Engineer: The target is a DUF1540 domain-containing protein from Micrococcales.

Target sequence: MPVSIGLPIVSSCSVESCGYNHDGCHAGAISVGGAHGACHTFVDTESKGGADATAAVGACSLEECQHNENLMCTADSIAVGGSTDVADCLTFAARV

Starting minibinder: HIIINVFEDFINIEVIDPKKGRQVWFILVVKDGRKNLVVLPNNKPSKSLLYKVKSLDEGLRIIKKIIKEVLSQ

Predicted starting complex, target first:
Amino acid sequence: MPVSIGLPIVSSCSVESCGYNHDGCHAGAISVGGAHGACHTFVDTESKGGADATAAVGACSLEECQHNENLMCTADSIAVGGSTDVADCLTFAARV
Amino acid sequence: HIIINVFEDFINIEVIDPKKGRQVWFILVVKDGRKNLVVLPNNKPSKSLLYKVKSLDEGLRIIKKIIKEVLSQ
């Protein structure tokens, strides 16, 4: 059966073109992946929507990040951004 | 309504009930033989549920059951 877990939150997102970003990320939960830790939940749409609360990091497939444990993020929180239409995890830290 | 996004390693599902304000988020992760289903009921990160599932089919069955429960309120 399931285990109860706490997920880190998305403390900020600078990608204003994302339909979930209206005064912070409201996607509920995001997934992070790809070669550079992209937010796969990003949606380029004019309509703003989502949940009433700040999003959590539900999964991360970027195992090169020191915060990644078994496809889950162990950071306290993450920031998402990059450039105008780039939605990358800025909290990524390569394993040393 | 239900929003579904499929990616290489993830299936993301969002369920919204506009009348009741309920939302539930699902992230089904499949990578290198590992299959995790993360459920975020009512957007509460501290109350999220992690299912370690044996197959994609098991993950989808759990998702359908939870959606049915959310929509039946």

Analyst: All structures and binding effects here are computed estimates, which only experiments could confirm.

Engineer: Trial 1 makes K47L and S48Y in the binder. Lys47 grazes target Ile5, while Ser48 pairs with the Ile5 backbone and rests on Leu7. Would you keep this variant or drop it?

Analyst: Either way; predicted binding hardly shifts, so the starting design remains the running best. Leu47 brushes target Ser4. Tyr48 keeps the old contacts, reaches Ala56 and hydrogen-bonds to the Gly28 backbone. Strand pairing uses main-chain atoms, which may explain why such different side chains serve.

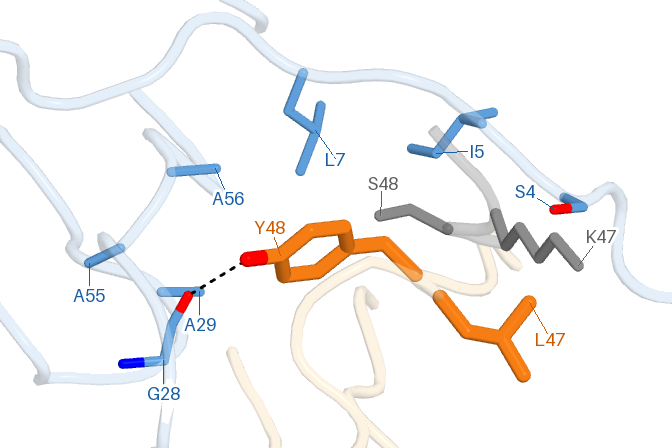
S48Y and K47L near target Ile5, Leu7, Gly28 and Ala56, with old side chains gray, new ones orange and target residues blue. Throughout, dashed lines are the polar contacts of just the one model drawn; the text counts only contacts that most of the models share.

Engineer: Trial 2 combines E14D, R34H and Y51L. Glu14 hydrogen-bonds to target Tyr20, Arg34 forms a salt bridge with Glu63 and lies on Leu71, and Tyr51 covers Pro2. A colleague expects poorer binding. Is that true?

Analyst: The prediction agrees with your colleague. Leu51 still covers target Pro2, but the shorter Asp14 scarcely reaches Tyr20, and His34 touches Asn70 and Leu71 without the salt bridge. Either lost polar link could be responsible.

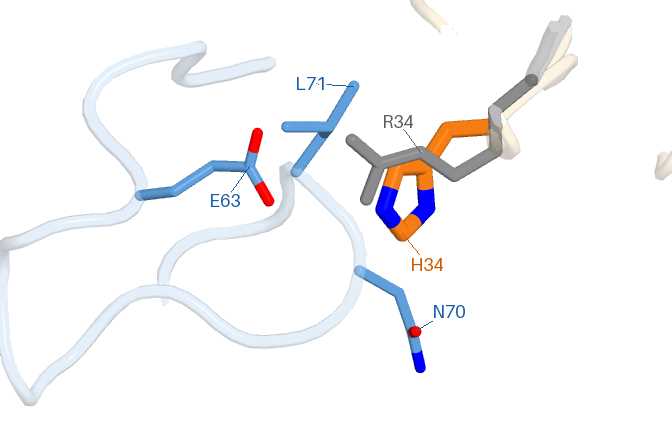
R34H beside target Glu63, Asn70 and Leu71.

Engineer: Trial 3 pairs Q23H with W25F. Gln23 touches target Ala51, and Trp25 spans Tyr20, Ala27, Gly28 and Ala51. Is this an upgrade?

Analyst: No, more of a sidegrade in the model, so it is not carried forward. His23 makes no stable contact, while Phe25 lies across target Ala27, Gly28, Ala29 and Ala51. A smaller ring seems adequate for these small residues.

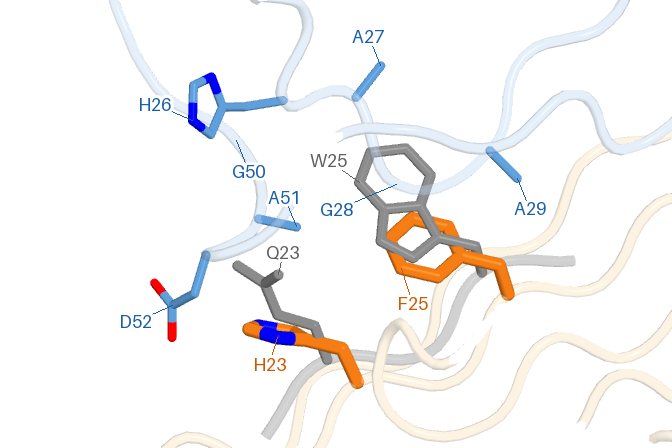
W25F and Q23H near target Ala27, Gly28, Ala29 and Ala51.

Engineer: Trial 4 makes V29Y, L50A and Y51A. Val29 contacts target Leu71, Leu50 pairs with the Val3 backbone and rests on Ile5, and Tyr51 covers Pro2. Would you expect this to help engagement?

Analyst: No, it is predicted to hinder it severely. No reliable bound arrangement emerges, so new contacts cannot be described. The alanines may strip hydrophobic cover from the target's first strand, or Tyr29 may crowd the interface.

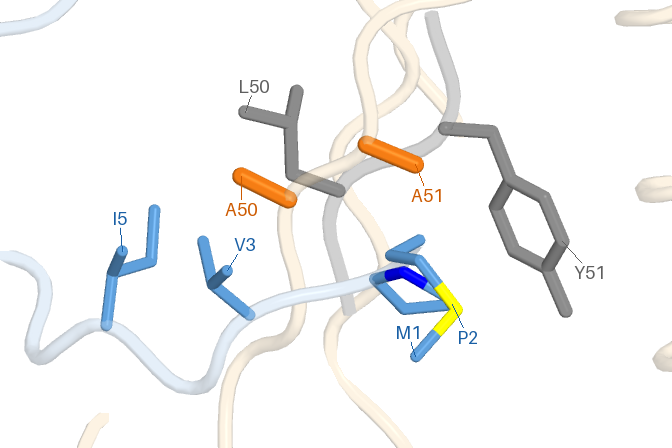
L50A and Y51A by target Pro2, Val3 and Ile5.

Engineer: Trial 5 uses P45I and L50F. Pro45 skims target Ile5, Leu7, Thr54 and Ala56, and Leu50 lies along Val3 and Ile5. Does the variant retain less affinity?

Analyst: No, its computed affinity is about the same, and the running best stands. Ile45 has no lasting contact. Phe50 keeps the strand pairing and adds target Met72, so this site appears to accept a larger hydrophobic group.

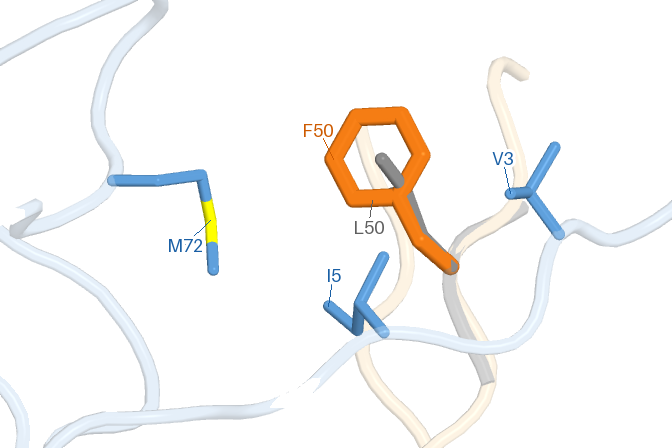
L50F among target Val3, Ile5 and Met72.

Engineer: Trial 6 brings F10R, I27V and K31D. Phe10 nestles among target Ser31, Val32, Gly33, His40 and Ala59 through Ser61. Ile27 covers Ala29 through Ser31 and Gly58. Lys31 bonds to the Ser61 backbone, bridges to Glu63 and touches Leu71. Keep or drop?

Analyst: Drop it; predicted binding suffers, and the model cannot place the binder with confidence. Plausibly, arginine is a poor replacement for the well-enclosed ring, and Asp31 repels target Glu63, but the causes cannot be separated.

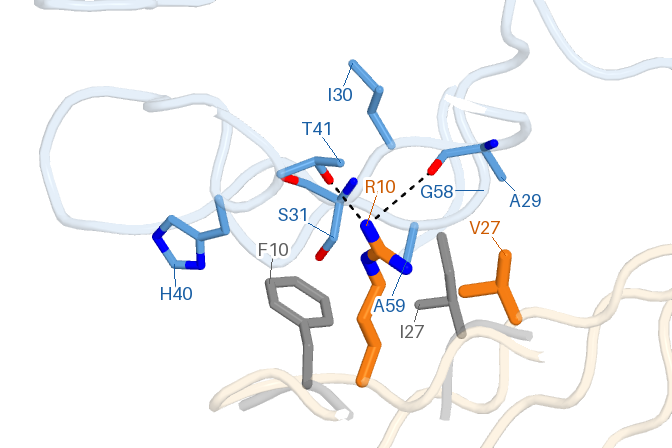
F10R and I27V near target Ala29, Ser31, His40 and Ala59.

Engineer: Trial 7 combines I27V, V38Y and P45M. Ile27 covers target Ala29 through Ser31 and Gly58, Val38 sits against Gly58 and Met72, and Pro45 is marginal. Is my colleague right to suspect weaker binding?

Analyst: Yes, according to the model. Val27 touches only target Ala59, Tyr38 meets Ile5 and Met72, and Met45 reaches Ala56. Binder Phe10 also loses target Val32 and Cys60, so the bulky tyrosine may be disturbing the fit.

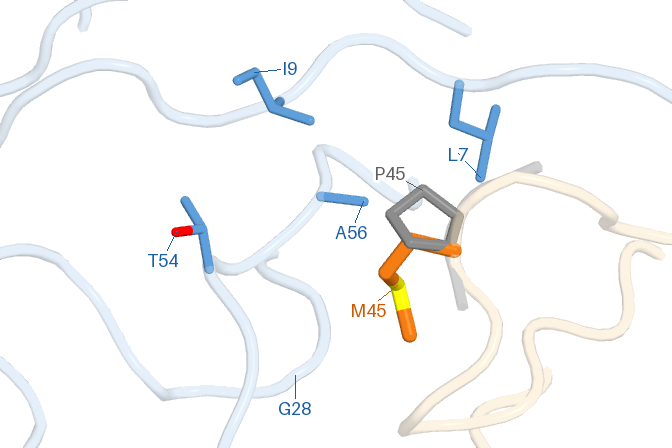
P45M near target Leu7, Thr54 and Ala56.

Engineer: Trial 8 makes N5R and F7V. Asn5 has no consistent partner, and Phe7 leans on target His40. Is it an upgrade?

Analyst: Yes, a predicted upgrade, and it becomes the running best. Arg5 hydrogen-bonds to the backbone of target His40 and Thr41, and Val7 still touches His40. Binder Glu8 now bonds to His40 too, although Asp9 lets go of target Ser61. Arginine's reach may help, or the smaller valine may let the loop settle.

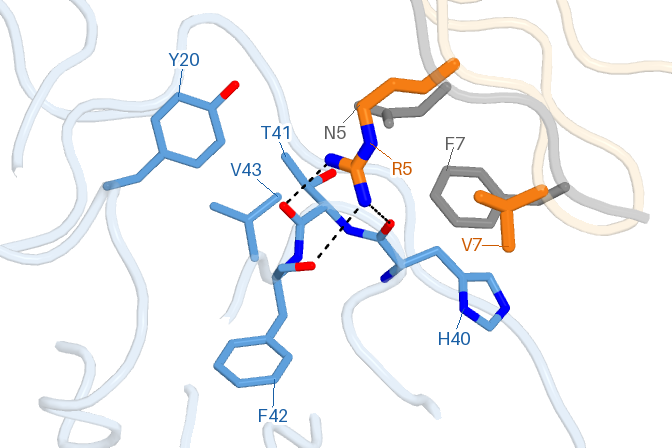
N5R and F7V beside target Tyr20, His40 and Thr41.

Engineer: Trial 9 has R5A and K47F. Arg5 holds the backbone of target His40 and Thr41, and Lys47 grazes Ile5. Should this help the binder engage?

Analyst: No, modelled engagement seems unaffected, and we keep the running best. Ala5 loses those bonds, and Phe47 merely grazes target Ile5. That suggests the arginine is not essential to the previous gain.

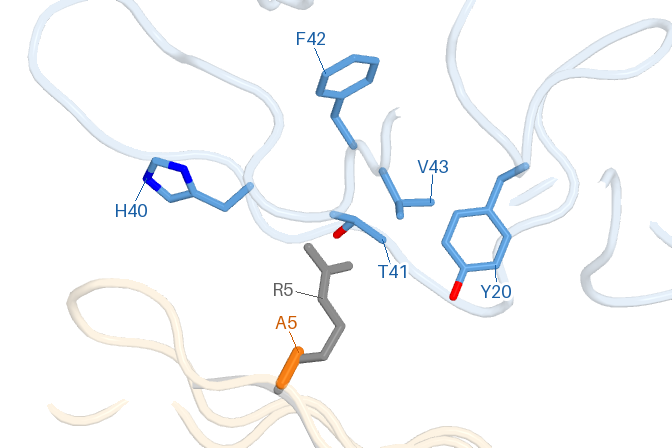
R5A near target His40 and Thr41.

Engineer: Trial 10 makes Q23W, S46M and K47I. Gln23 contacts target Ala51, Ser46 skims Ile5 and Gly6, and Lys47 skims Ile5. Is any affinity lost?

Analyst: No, predicted affinity is comparable, so the running best stays. Trp23 still rests on target Ala51, while Met46 and Ile47 make only glancing contact. The extra hydrophobic bulk apparently finds little to bury against.

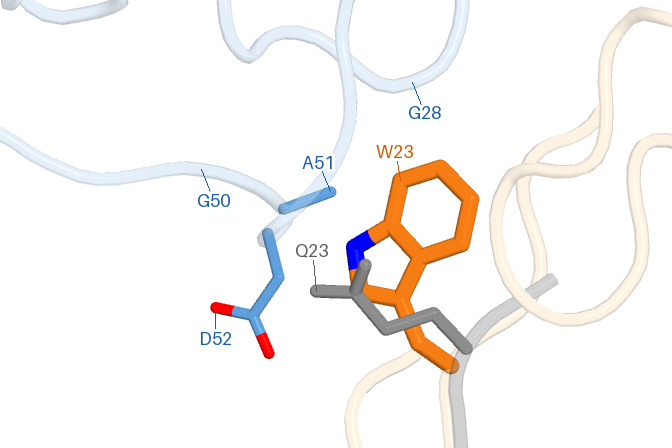
Q23W by target Gly50, Ala51 and Asp52.

Engineer: Trial 11 pairs F10E with V38A. Phe10 fits among target Ser31, Val32, His40, Ala59 and Ser61, and Val38 meets Gly58 and Met72. Would you keep it?

Analyst: I would drop it; computed binding weakens. Glu10 hydrogen-bonds to target Ser31 and His40 but gives up most of the ring's packing, and Ala38 hardly reaches Gly58. The new bonds probably cannot repay the lost nonpolar contact.

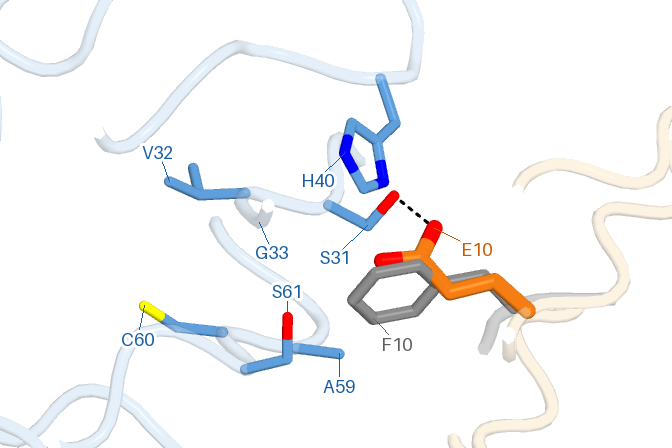
F10E among target Ser31, Val32, His40 and Ala59.

Engineer: Trial 12 combines V7L, F10Y and V38E. Val7 touches target His40, Phe10 occupies its site between His40 and Ala59, and Val38 meets Gly58 and Met72. My colleague thinks this binds more poorly. Do you?

Analyst: Yes, far more poorly in the prediction. Leu7 keeps target His40, but Tyr10 retains only Ser31, now with a hydrogen bond, and Ala59. Glu38 loses Met72, and binder Glu8 and Asn12 lose hydrogen bonds. Placing a charge against a nonpolar patch may be especially costly.

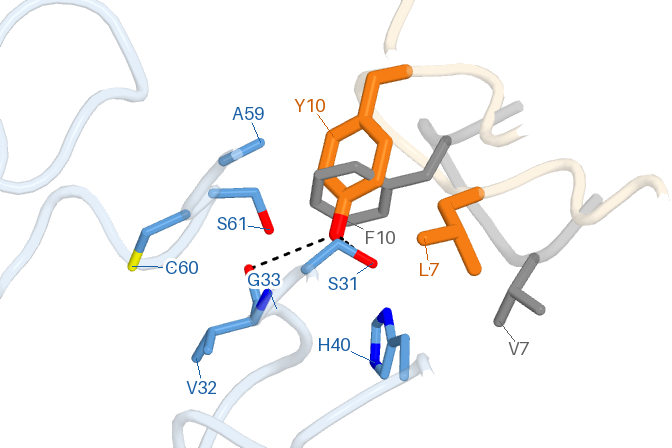
F10Y and V7L near target Ser31, His40 and Ala59.

Engineer: Trial 13 makes R5N, V29I and K64E. Arg5 bonds to target His40 and Thr41, Val29 touches Ala59 and Leu71, and Lys64, on the binder's helix, has no regular partner. An upgrade?

Analyst: No, a predicted sidegrade, which we leave behind. Asn5 only brushes target His40, Ile29 adds Ser61, and Glu64 stays out of contact. Arginine again looks dispensable, and position 29 seems to accommodate slight growth.

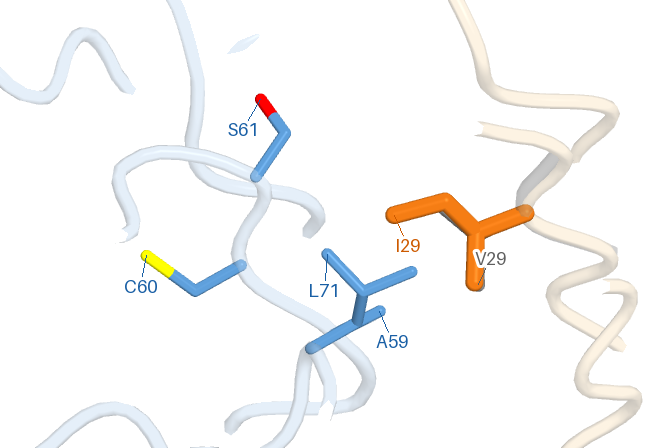
V29I near target Ala59, Ser61 and Leu71.

Engineer: Trial 14 uses W25F and N36L. Trp25 covers target Tyr20 and Ala27 through Ala29, bonding to the Ala29 backbone. Asn36 bonds to the Asn70 backbone. Would you expect this to help?

Analyst: Yes, the model says it should, and this is the new running best. Phe25 rests on target Gly28 and Ala51, and Leu36 on Asn70 and Leu71. Binder Gln23 and Arg34 gain hydrogen bonds to target Asp52 and Asn70, respectively. Leucine against leucine is a plausible benefit, though neither substitution is isolated.

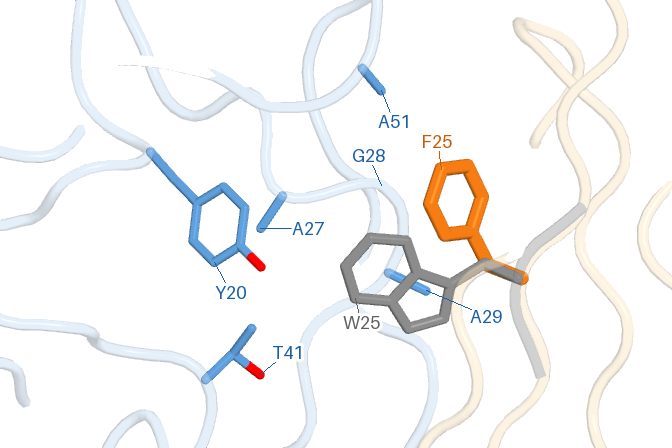
W25F beside target Tyr20, Gly28, Ala29 and Ala51.

Engineer: Trial 15 brings F10Y, V38T and Y51V. Phe10 sits among target Ser31, Val32, His40 and Ala59 through Ser61. Val38 contacts Leu7, Gly58 and Met72, and Tyr51 covers Pro2. Does it retain less affinity?

Analyst: Yes, less is predicted. Tyr10 hydrogen-bonds to the backbone of target Val32 and Ala59 through Ser61, Thr38 bonds to the Gly58 backbone but loses Met72, and Val51 keeps Pro2. Buried hydroxyls must shed water, which may cost more than their bonds return.

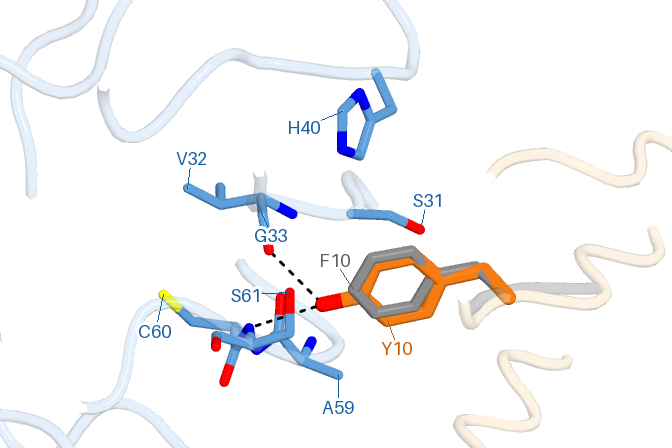
F10Y among target Val32, His40, Ala59, Cys60 and Ser61.

Engineer: Trial 16 makes I27V, K47R and S48A. Ile27 covers target Ala29 through Ser31 and Gly58, Lys47 grazes Ile5, and Ser48 pairs with Ile5 and touches Leu7. Keep or drop?

Analyst: Keep it as the running best; predicted binding improves. Val27 retains target Ala29 and Gly58, Arg47 skims Ser4 and Ile5, and Ala48 preserves the pairing and the Leu7 contact. Binder Ile16 also gains target Gly50. Smaller side chains may allow closer seating, and valine at 27 seems unlikely to explain the earlier losses by itself.

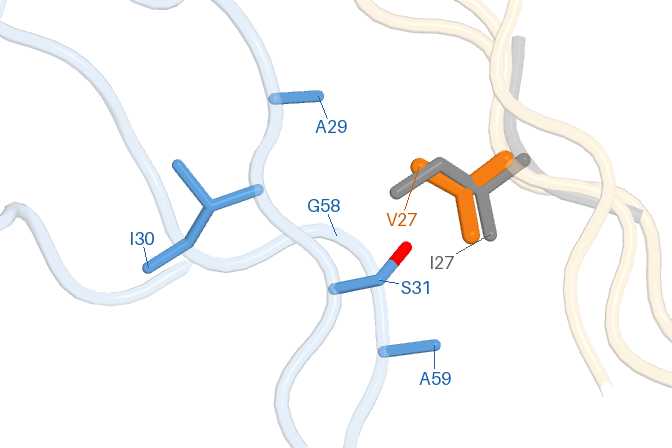
I27V near target Ala29, Ser31 and Gly58.

Engineer: Trial 17 pairs E14P with R34Y. Glu14 bonds to and leans on target Tyr20, while Arg34 engages Glu63, Asn70 and Leu71. Is it a poorer binder, as my colleague believes?

Analyst: Yes, its predicted binding is much weaker. Neither new residue holds a contact, and the binder shifts on the target. Proline may distort its strand, and tyrosine cannot form the salt bridge. As in trial 2, both positions change together, so their shares are unknown.

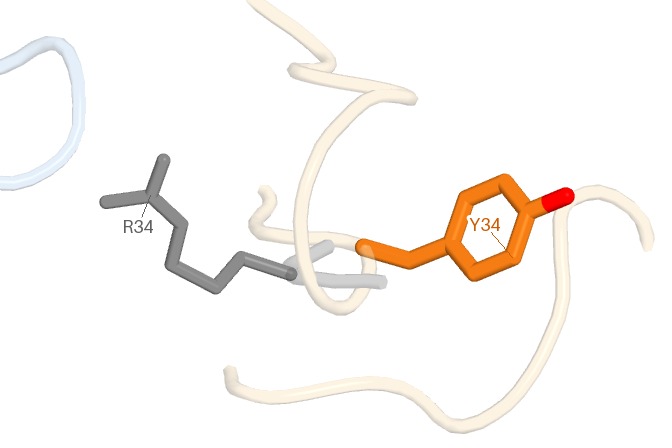
R34Y with the old binder overlaid on the new pose, and no target residue close enough to draw.

Engineer: Trial 18 combines I13V, P45S and K64R. Ile13 and Lys64 have no stable target partners, while Pro45 touches target Leu7 and shares a backbone hydrogen bond with it. Is this an upgrade?

Analyst: Yes, a computed upgrade, giving a new running best. None of the new residues holds the target, but binder Ser46 takes over the backbone pairing and packing with target Leu7. Removing proline may let the loop adjust, although the contacts do not settle the cause.

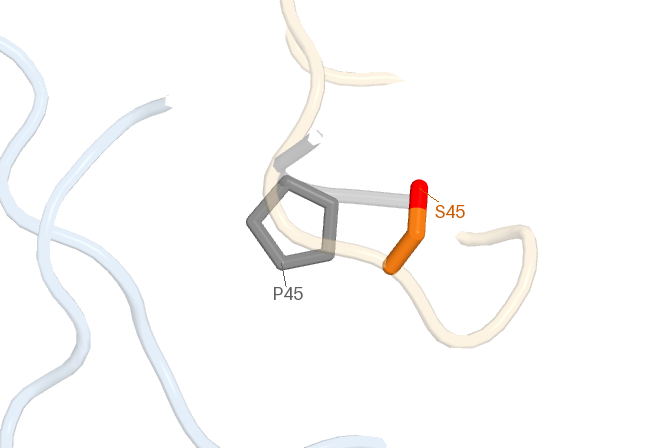
P45S with the old binder overlaid on the new pose, and no target residue near enough to show.

Engineer: Trial 19 makes I16T and A48M. Ile16 rests on target Gly50, and Ala48 pairs with Ile5 and touches Leu7. Should engagement benefit?

Analyst: No, it is predicted to suffer. Met48 keeps those contacts and adds target Ala29, but Thr16 loses Gly50, and binder Gln23 loses its Ala51 contact and its bond to the Asp52 backbone. Since Tyr48 was tolerated earlier, loosening around that target loop seems a likelier cause than bulk alone.

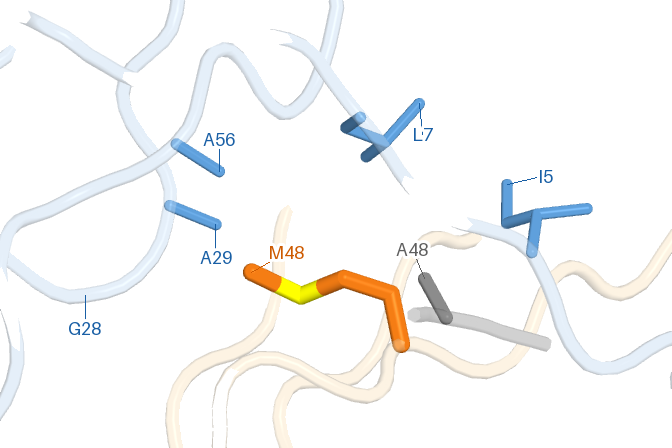
A48M near target Ile5, Leu7 and Ala29.

Engineer: Which design is best overall?

Analyst: The one from trial 18, with a confidently modelled interface and far better predicted binding than the start. It carries N5R, F7V, I13V, W25F, I27V, N36L, P45S, K47R, S48A and K64R.

Final sequence: HIIIRVVEDFINVEVIDPKKGRQVFFVLVVKDGRKLLVVLPNNKSSRALLYKVKSLDEGLRIIRKIIKEVLSQ

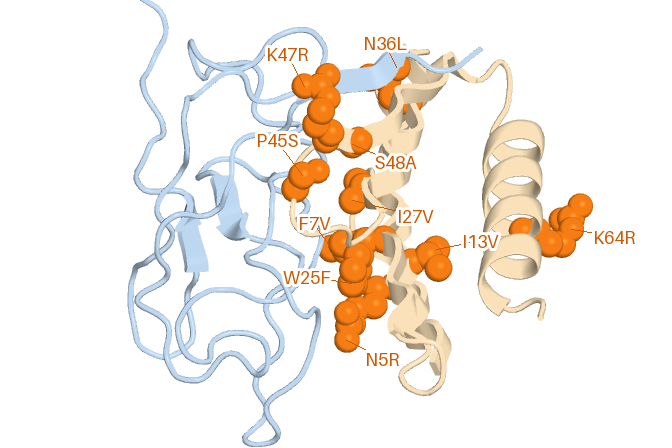
The final complex, with the target pale blue, the binder pale orange and side chains that differ from the start as orange spheres.

Engineer: What does this target want from a binder?

Analyst: Every trial changes several residues, so these are inferences. The predictions favor phenylalanine at binder position 10, between target Val32, His40 and Ala59, and valine at 38, against Leu7, Gly58 and Met72. Every variant replacing either fares worse.

They also favor backbone pairing from binder positions 46, 48 and 50 to target Leu7, Ile5 and Val3, with a substantial hydrophobic residue at 50 and Tyr51 over target Pro2. Modest nonpolar side chains suit binder positions 7, 16, 27, 29 and 36, and phenylalanine suffices at 25. Around these, keep binder Glu14 reaching target Tyr20, and binder Lys31 and Arg34 facing target Glu63. Binder positions 5, 47 and 64 appear permissive.

The predictions argue against polar or charged replacements at 10 and 38, an acid at 31, proline at 14, and trimming both 50 and 51 to alanine. On this target, extra hydrogen bonds do not appear to compensate for lost hydrophobic fit.